# Mutating an antibody against a heavy-metal-associated domain protein

The target is a heavy-metal-associated domain protein from Clostridium.

Target sequence: MKTKITVNGMSCMHCVNHVKECLSEFENVKSVEVDLDSKTAIVESEDKLDQDKVKTALDDYGYEAVAFEEI

Starting antibody Fv, with heavy and light chains each numbered sequentially: VH: QVQLVESGGGVVQPGRSLRLSCAASGFTFSKYFMHWVRQAPGKGLEWVAVILRYGSKQYYTDSVKGRFTISRDNSKNTLYLQMNTLRAEDTAVYYCARDNLMGENIYILWMDVWGKGTTVTVSS VL: DIQMTQSPSSLSASVGDRVTITCRASQSDVGSLNWYQQKPGKAPKLLIYAASTLHSGVPSRFSGSGSGTDFTLTISSLQPEDFATYYCQQAYLDSSTFGGGTKVEIK

The predicted pose of the binder on its target:
Amino acid sequence: MKTKITVNGMSCMHCVNHVKECLSEFENVKSVEVDLDSKTAIVESEDKLDQDKVKTALDDYGYEAVAFEEI
Amino acid sequence: QVQLVESGGGVVQPGRSLRLSCAASGFTFSKYFMHWVRQAPGKGLEWVAVILRYGSKQYYTDSVKGRFTISRDNSKNTLYLQMNTLRAEDTAVYYCARDNLMGENIYILWMDVWGKGTTVTVSS
Amino acid sequence: DIQMTQSPSSLSASVGDRVTITCRASQSDVGSLNWYQQKPGKAPKLLIYAASTLHSGVPSRFSGSGSGTDFTLTISSLQPEDFATYYCQQAYLDSSTFGGGTKVEIK
């Protein structure tokens, strides 16, 4: 399944790489694509993401997950 | 009053371990990335490590990878550096430093608050 | 890792002189370029961050400039309290490198 996450705090490609790294470390995640211009991550996973754990992992870096949308 | 106070330095033999502590006060510790920076006698500054807000991720300079572990306890407002397999070249003053969060880009880093340092001497 | 080459390694100057210290990065993607002042036996103090932004409480005689690989700290009129060692730093979250330092001494 695919989830679009809106992420505040990304300002350059280094931020993109950190968000990719963070989200890719979840066990049920198969792929992560991050778009700096739209400030979104598209996550492909085997099952539904734990939104609270995702928010906490991103907040550890200082990034804010503000929306989760299944697509 | 924002303050960082390091402790735990001392004289140890090569191959031994030492744990440094840094007590933080006067700010919301859990909102800040924290750093260790060291300075060998008569030498310049060397960045050692950084830890994120909740400690799920850390980054290290190459010379300490696999030997040093940075950690934090946000309930105690304390930063740690566990130093294993110490070598003579690890001899330095170790500073605790707070990363600044006031920038518009959270990946832009500068250290606006420093402790006074604690001295580690590794000698036979 | 990014190498930071700072020059000169030392200089002698008189009160009132204009002092220029340079820092060169081995590559152009340096993140934040910061400048610190350190006096003997003391912790470093932040002077300038993001190449040119003056930290709060730092005198206006300090300025920073540069981009790409070449960066400069300038002290427009050296004061007695400015005799110290100065360090540049490149800083990203996952890596940081200091320059070798420039010692500014009284003539």
């Amino acid at each position: 399944m695919k989830t679009k996450i809106t992420v505040n705090g990304m300002s350059c490609m280094h931020c993109v790489n950190h968000v990719k790294e963070c989200l890719s470390e979840f066990e049920n995640v198969k792929s992560v694509e991050v778009d700096l211009d739209s400030k979104t991550a598209i996550v492909e996973s085997e099952d539904k993401l734990d939104q609270d754990k995702v928010k906490t992992a991103l907040d550890d870096y200082g990034y804010e997950a503000v929306a989760f949308e299944e697509i | 009053q924002v303050q960082l106070v390091e402790s735990g330095g001392g004289v140890v033999q090569p191959g031994r371990s030492l744990r440094l502590s840094c007590a933080a006060s006067g700010f919301t510790f859990s909102k800040y990335f924290m750093h260790w920076v060291r300075q060998a006698p008569g030498k310049g500054l060397e960045w050692v490590a950084v830890i994120l807000r909740y400690g799920s991720k850390q980054y290290y300079t190459d010379s300490v990878k696999g030997r040093f572990t940075i950690s934090r306890d946000n309930s105690k407002n304390t930063l740690y550096l566990q130093m294993n397999t110490l070598r003579a070249e690890d001899t330095a003053v170790y500073y605790c430093a707070r990363d600044n969060l006031m920038g518009e880009n959270i990946y832009i880093l500068w250290m606006d608050v420093w402790g006074k340092g604690t001295t580690v001497t590794v000698s036979s | 890792d990014i190498q930071m080459t700072q020059s000169p390694s030392s200089l002698s100057a008189s009160v009132g002189d204009r002092v220029t210290i340079t820092c060169r990065a081995s590559q152009s993607d340096v993140g934040s370029l910061n400048w610190y002042q350190q006096k003997p036996g003391k912790a470093p103090k932040l002077l300038i961050y993001a190449a040119s932004t003056l930290h709060s409480g730092v005198p206006s005689r300090f300025s920073g400039s540069g981009s790409g690989t070449d960066f400069t700290l300038t002290i427009s009129s050296l004061q007695p309290e400015d005799f110290a060692t100065y360090y540049c730093q490149q800083a990203y979250l996952d890596s940081s490198t200091f320059g070798g330092g420039t010692k500014v001494e009284i003539k």

Every structure described here, and every gain, loss or lack of change, is computed rather than measured.

## 1. Heavy Ser56

With aspartate in place of heavy Ser56, the predicted effect is negative. The serine hydrogen-bonds to target Asp60 through both its side chain and its backbone. The variant cannot be placed reliably on the target, so repulsion between the two aspartates is only a plausible explanation. The starting design remains the running best.

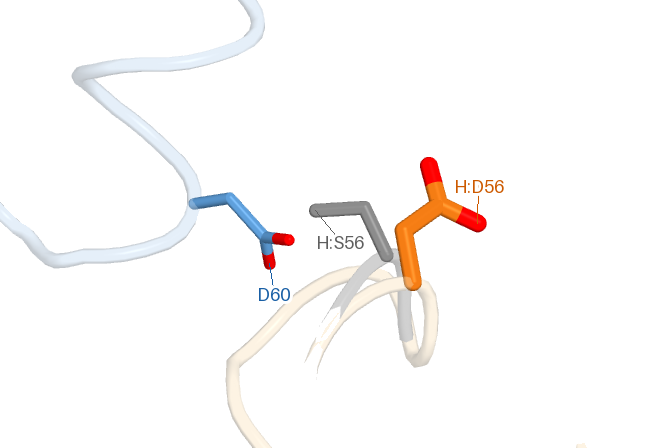
Aspartate in place of heavy Ser56 near target Asp60, with the old side chain gray, the new one orange and target residues blue. Here and below, any dashes link polar atoms that lie close in one sampled model; only those that persist from model to model count as bonds in the text.

## 2. Heavy Ile106

Lysine in place of heavy Ile106 has a neutral predicted effect and is not kept. Both residues rest against target Gly62 and Tyr63, suggesting that lysine's hydrocarbon stem can stand in for isoleucine.

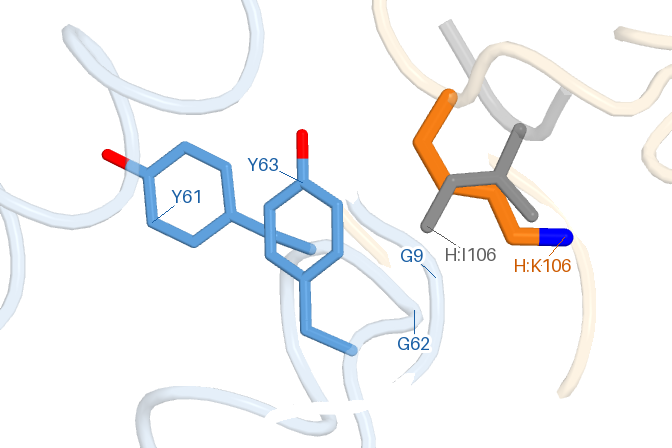
Lysine in place of heavy Ile106, with target Gly62 and Tyr63.

## 3. Heavy Arg53 and Ser56

For alanine in place of heavy Arg53 and lysine in place of heavy Ser56, the predicted effect is strongly negative. Alanine cannot reproduce arginine's salt bridge to target Asp59, and lysine lacks the hydroxyl that bonds to target Asp60. These losses may explain the result, but no dependable complex emerges and neither mutation is isolated. Both are dropped.

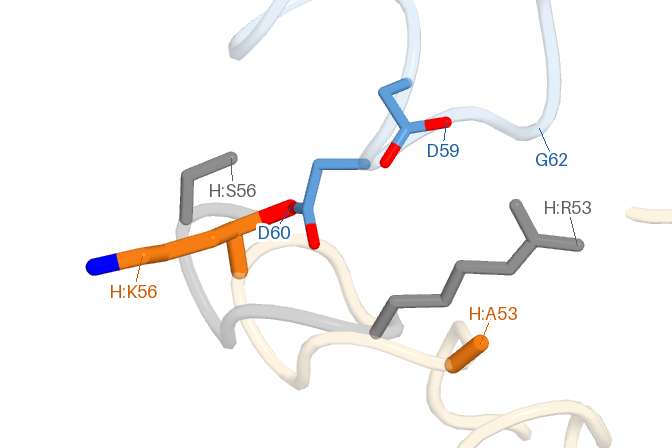
Alanine in place of heavy Arg53 and lysine in place of heavy Ser56, with target Asp59 and Asp60.

## 4. Heavy Tyr107 and light Tyr92

Aspartate in place of heavy Tyr107, together with tryptophan in place of light Tyr92, gives a positive predicted effect. Heavy Tyr107 lies against target Cys12 and Cys15. The aspartate instead touches target His14 and Cys15, and hydrogen-bonds to the target's His18, Tyr63 and Cys15 backbone.

The tryptophan stays against target His14 but loses tyrosine's hydrogen bond to it, while light Asp94 gains one to target His18. The richer polar network probably helps. Both mutations enter the running best.

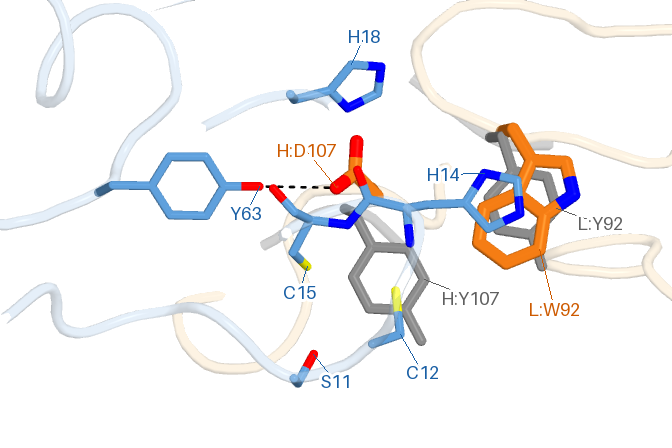
Aspartate in place of heavy Tyr107 and tryptophan in place of light Tyr92, with target His14, Cys15, His18 and Tyr63.

## 5. Heavy Tyr59 and Ile106

With histidine in place of heavy Tyr59 and threonine in place of heavy Ile106, the predicted effect is neutral. In the running best, the tyrosine hydrogen-bonds to target Tyr61, whereas histidine makes no lasting contact. Threonine touches target Tyr63 but not Gly62, and heavy Asp107 loses its bond to the target Cys15 backbone. The lost contacts appear dispensable, but neither mutation is kept.

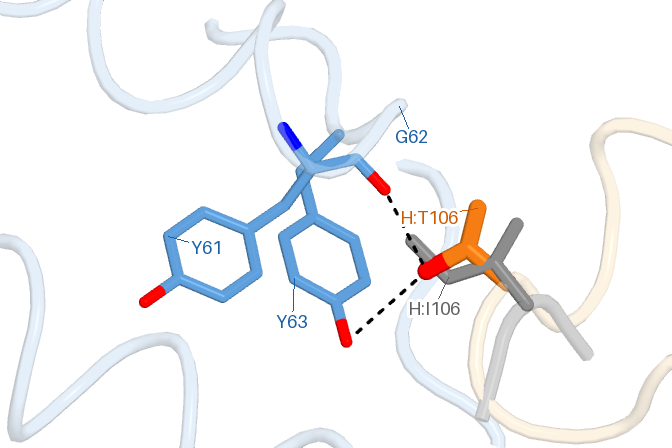
Threonine in place of heavy Ile106, with target Gly62 and Tyr63.

## 6. Heavy Phe33 and light Trp92

This variant has tyrosine in place of heavy Phe33 and threonine in place of light Trp92, and its predicted effect is negative. The two positions still touch target Tyr61 and His14, respectively, and the new tyrosine adds a hydrogen bond to the target Tyr61 backbone.

However, heavy Asp107 and light Asp94 both lose their bonds to target His18, and the former also loses its bond to target Cys15. Disturbing this network may outweigh the local gain. The pair is discarded.

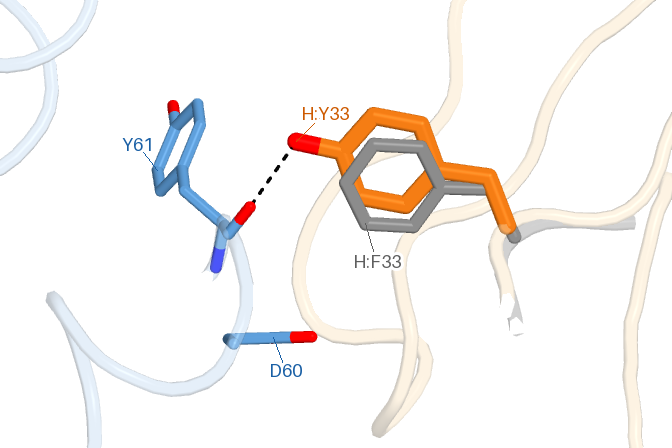
Tyrosine in place of heavy Phe33, with target Asp60 and Tyr61.

## 7. Heavy Asp107

Leucine in place of heavy Asp107 has a negative predicted effect. It fits against target Cys12, His14 and Cys15, but its side chain cannot form aspartate's hydrogen bonds. As the only mutation here, it suggests that this patch rewards polar partners over hydrophobic contact alone. Aspartate stays.

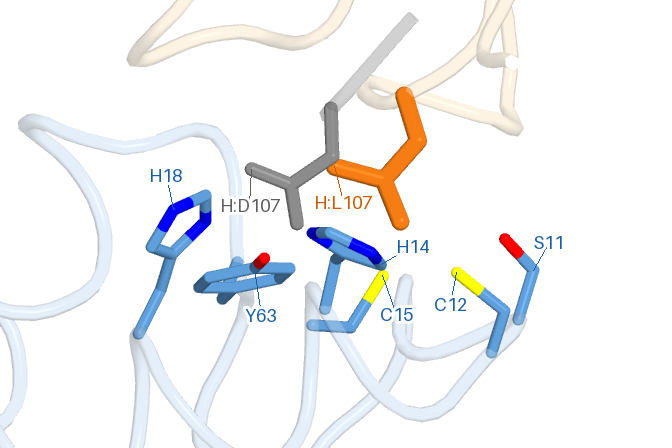
Leucine in place of heavy Asp107, with target Cys12, His14, Cys15, His18 and Tyr63.

## 8. Heavy Tyr59

For phenylalanine in place of heavy Tyr59, the predicted effect is negligible. Removing the hydroxyl removes the hydrogen bond to target Tyr61, leaving a ring that only grazes target His18. As in variant 5, that bond seems to matter little. The running best is unchanged.

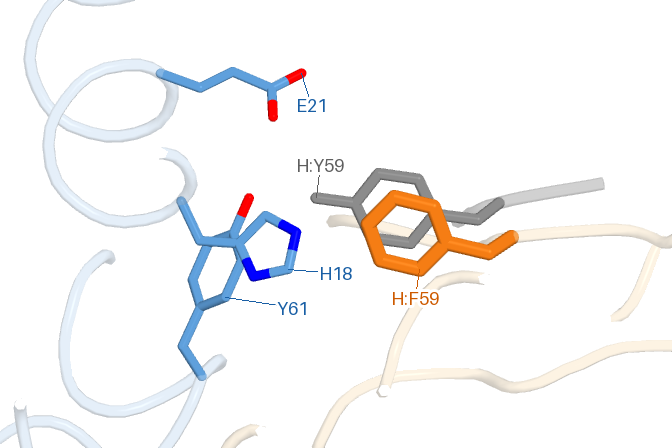
Phenylalanine in place of heavy Tyr59, with target His18, Glu21 and Tyr61.

## 9. Heavy Tyr54 and light Asp29

Combining phenylalanine in place of heavy Tyr54 with arginine in place of light Asp29 produces a negative predicted effect. Phenylalanine preserves the packing and the backbone bond to target Asp60, but loses the hydrogen bond to target Asp59. Arginine gives up aspartate's bond to target His14 and finds no stable partner. Either loss could be responsible, and neither mutation is kept.

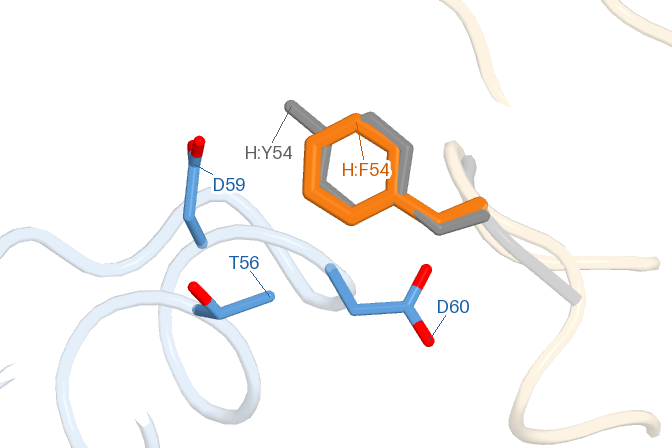
Phenylalanine in place of heavy Tyr54, with target Thr56, Asp59 and Asp60.

## 10. Heavy Phe33 and Ser56

With tryptophan in place of heavy Phe33 and proline in place of heavy Ser56, the predicted effect is negative. Tryptophan still meets target Tyr61 and adds a hydrogen bond to the target Asp60 backbone. Proline, having neither a hydroxyl nor a backbone NH, forfeits both of serine's bonds to that aspartate. This is a likely cost, though the larger ring may contribute. Both are dropped.

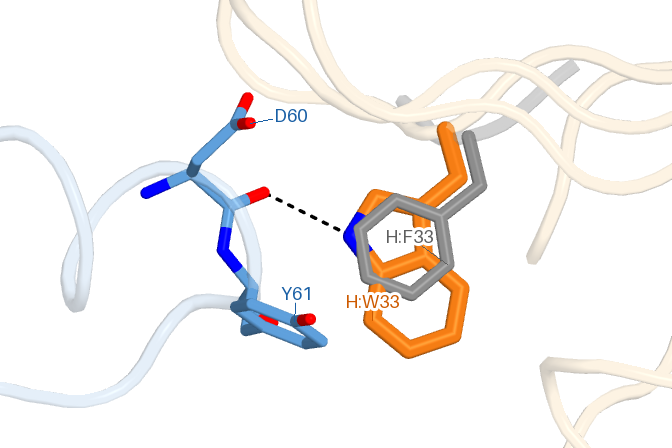
Tryptophan in place of heavy Phe33, with target Asp60 and Tyr61.

## 11. Heavy Leu52 and light Asp94

Arginine in place of heavy Leu52 and asparagine in place of light Asp94 together have a strongly negative predicted effect. The leucine sits against target Asp60 and Tyr61, and the aspartate bonds to target His18. Arginine may be too long and polar for leucine's space, but the variant's structure is too uncertain to show a cause. The running best stands.

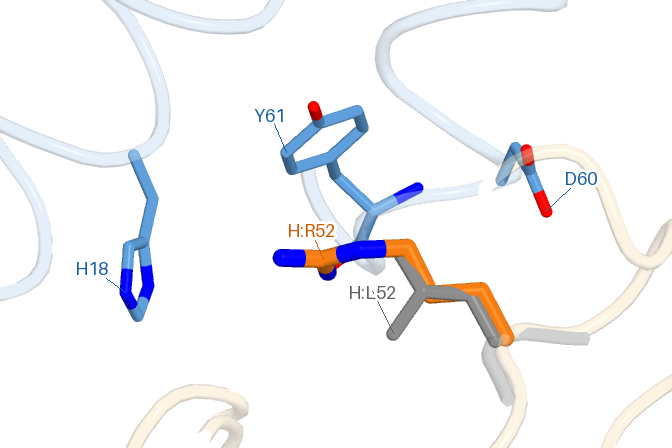
Arginine in place of heavy Leu52, with target His18, Asp60 and Tyr61.

## 12. Heavy Leu52 and light Leu93

For alanine in place of heavy Leu52 and methionine in place of light Leu93, the predicted effect is negative. Both leucines touch target Tyr61. Their replacements lose it, with alanine retaining only target Asp60 and methionine only target His18. Hydrophobic cover around that tyrosine therefore seems valuable, and both leucines stay.

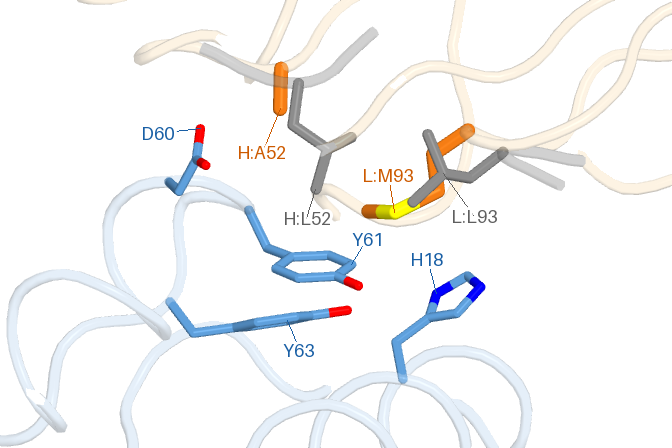
Alanine in place of heavy Leu52 and methionine in place of light Leu93, with target His18, Asp60 and Tyr61.

## 13. Heavy Gly103

Aspartate in place of heavy Gly103 is neutral in its predicted effect. Neither residue makes persistent contact with the target, which may be why the added charge is tolerated. Glycine is retained.

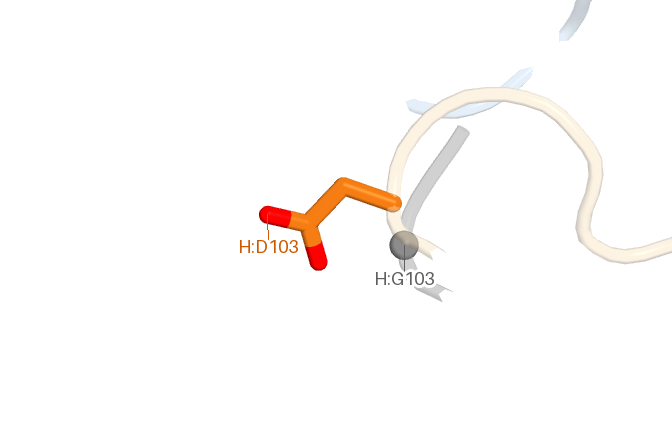
Aspartate in place of heavy Gly103, with no target residue near enough to draw.

## 14. Heavy Arg53 and light Trp92

With tryptophan in place of heavy Arg53 and phenylalanine in place of light Trp92, the predicted effect is strongly negative. The new tryptophan touches target Asp59 and Gly62, but loses the salt bridge and hydrogen bond to the former, along with some bonding to target Asp60. Phenylalanine maintains contact with target His14. Together with variant 3, this points to the loss of arginine, although neither variant isolates it. The pair is discarded.

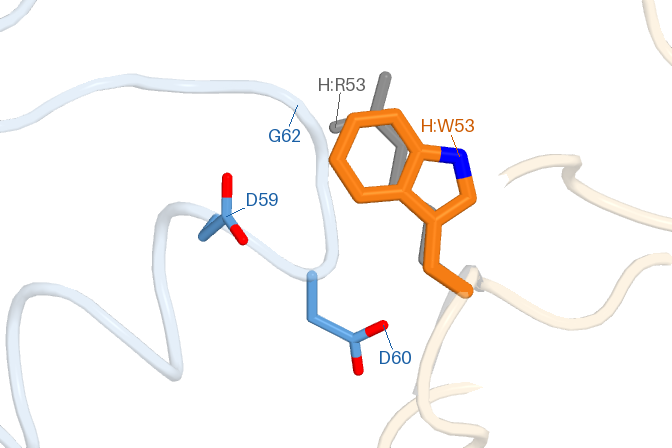
Tryptophan in place of heavy Arg53, with target Asp59, Asp60 and Gly62.

## 15. Heavy Lys57 and Ile106

This variant has histidine in place of heavy Lys57 and serine in place of heavy Ile106, and its predicted effect is positive. Lysine's salt bridges to target Glu21 and Glu25 give way to a hydrogen bond to the latter and packing against target Tyr61. Serine touches target Tyr63 but loses Gly62.

Elsewhere, the heavy Gly55 backbone gains a bond to target Asp60, while heavy Asp107 loses its bond to target Cys15. Closer engagement of target Asp60 and Tyr61 may explain the gain. Both mutations join the running best.

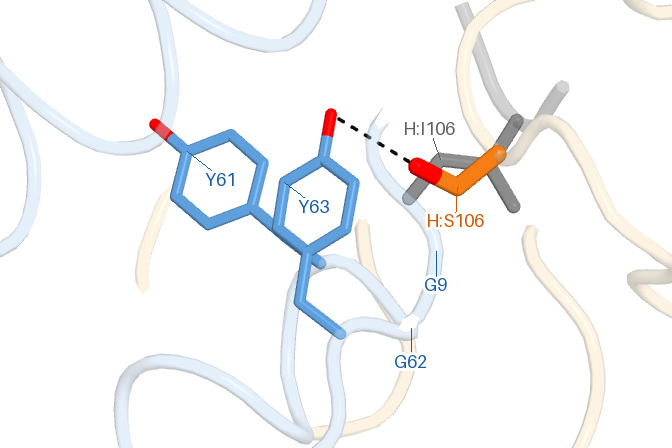
Serine in place of heavy Ile106, with target Tyr61, Gly62 and Tyr63.

## 16. Heavy Ser56

Isoleucine in place of heavy Ser56 has a positive predicted effect. The hydroxyl's bond to target Asp60 disappears, but the backbone bond survives, and isoleucine nestles against target Thr56 and Asp60. Heavy His57 now also bonds to that aspartate through both side chain and backbone.

These gains apparently outweigh the losses, which include heavy Arg53's bond to the target Asp59 backbone and some packing by heavy Tyr54 and Ser106. This variant becomes the running best.

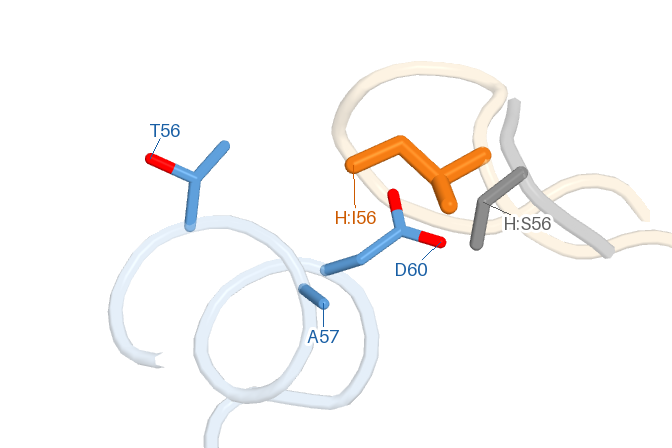
Isoleucine in place of heavy Ser56, with target Thr56, Ala57 and Asp60.

## What the predictions favor

The best design overall is variant 16: VH: QVQLVESGGGVVQPGRSLRLSCAASGFTFSKYFMHWVRQAPGKGLEWVAVILRYGIHQYYTDSVKGRFTISRDNSKNTLYLQMNTLRAEDTAVYYCARDNLMGENSDILWMDVWGKGTTVTVSS VL: DIQMTQSPSSLSASVGDRVTITCRASQSDVGSLNWYQQKPGKAPKLLIYAASTLHSGVPSRFSGSGSGTDFTLTISSLQPEDFATYYCQQAWLDSSTFGGGTKVEIK

It carries heavy Ile56, His57, Ser106 and Asp107, plus light Trp92. Their combined predicted effect relative to the start is strongly positive, and the interface is modelled with confidence.

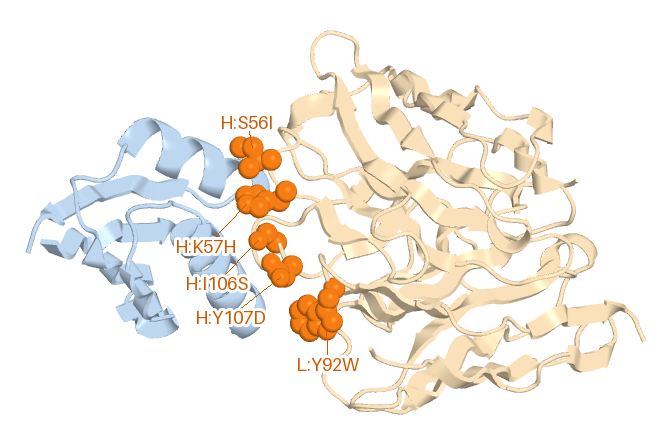
The whole final complex, with the target pale blue, the binder pale orange and side chains that differ from the start as orange spheres.

Around target Asp59 and Asp60, the predictions favor a loop rich in hydrogen-bond donors. Heavy Arg53 and Tyr54 engage the first aspartate, while the backbone of heavy residues 53 to 57 bonds to the second. Heavy position 56 benefits from isoleucine's packing, at least beside heavy His57. Aspartate there is disfavored, as probably is proline.

Target Tyr61 appears to want hydrophobic neighbors, supplied by heavy Phe33, heavy Leu52 and light Leu93. Every variant altering them fares worse, though always with two mutations present. Near target His14, His18 and Tyr63, the predictions favor a small hydrogen-bond acceptor, heavy Asp107, accompanied by light Asp29, Trp92 and Asp94.

Heavy positions 59, 103 and 106 tolerate the mutations tried and look like the safest places to vary. The predictions argue against removing heavy Arg53, thinning the packing around target Tyr61, or trading the hydrogen bonds of heavy Asp107 for hydrophobic bulk.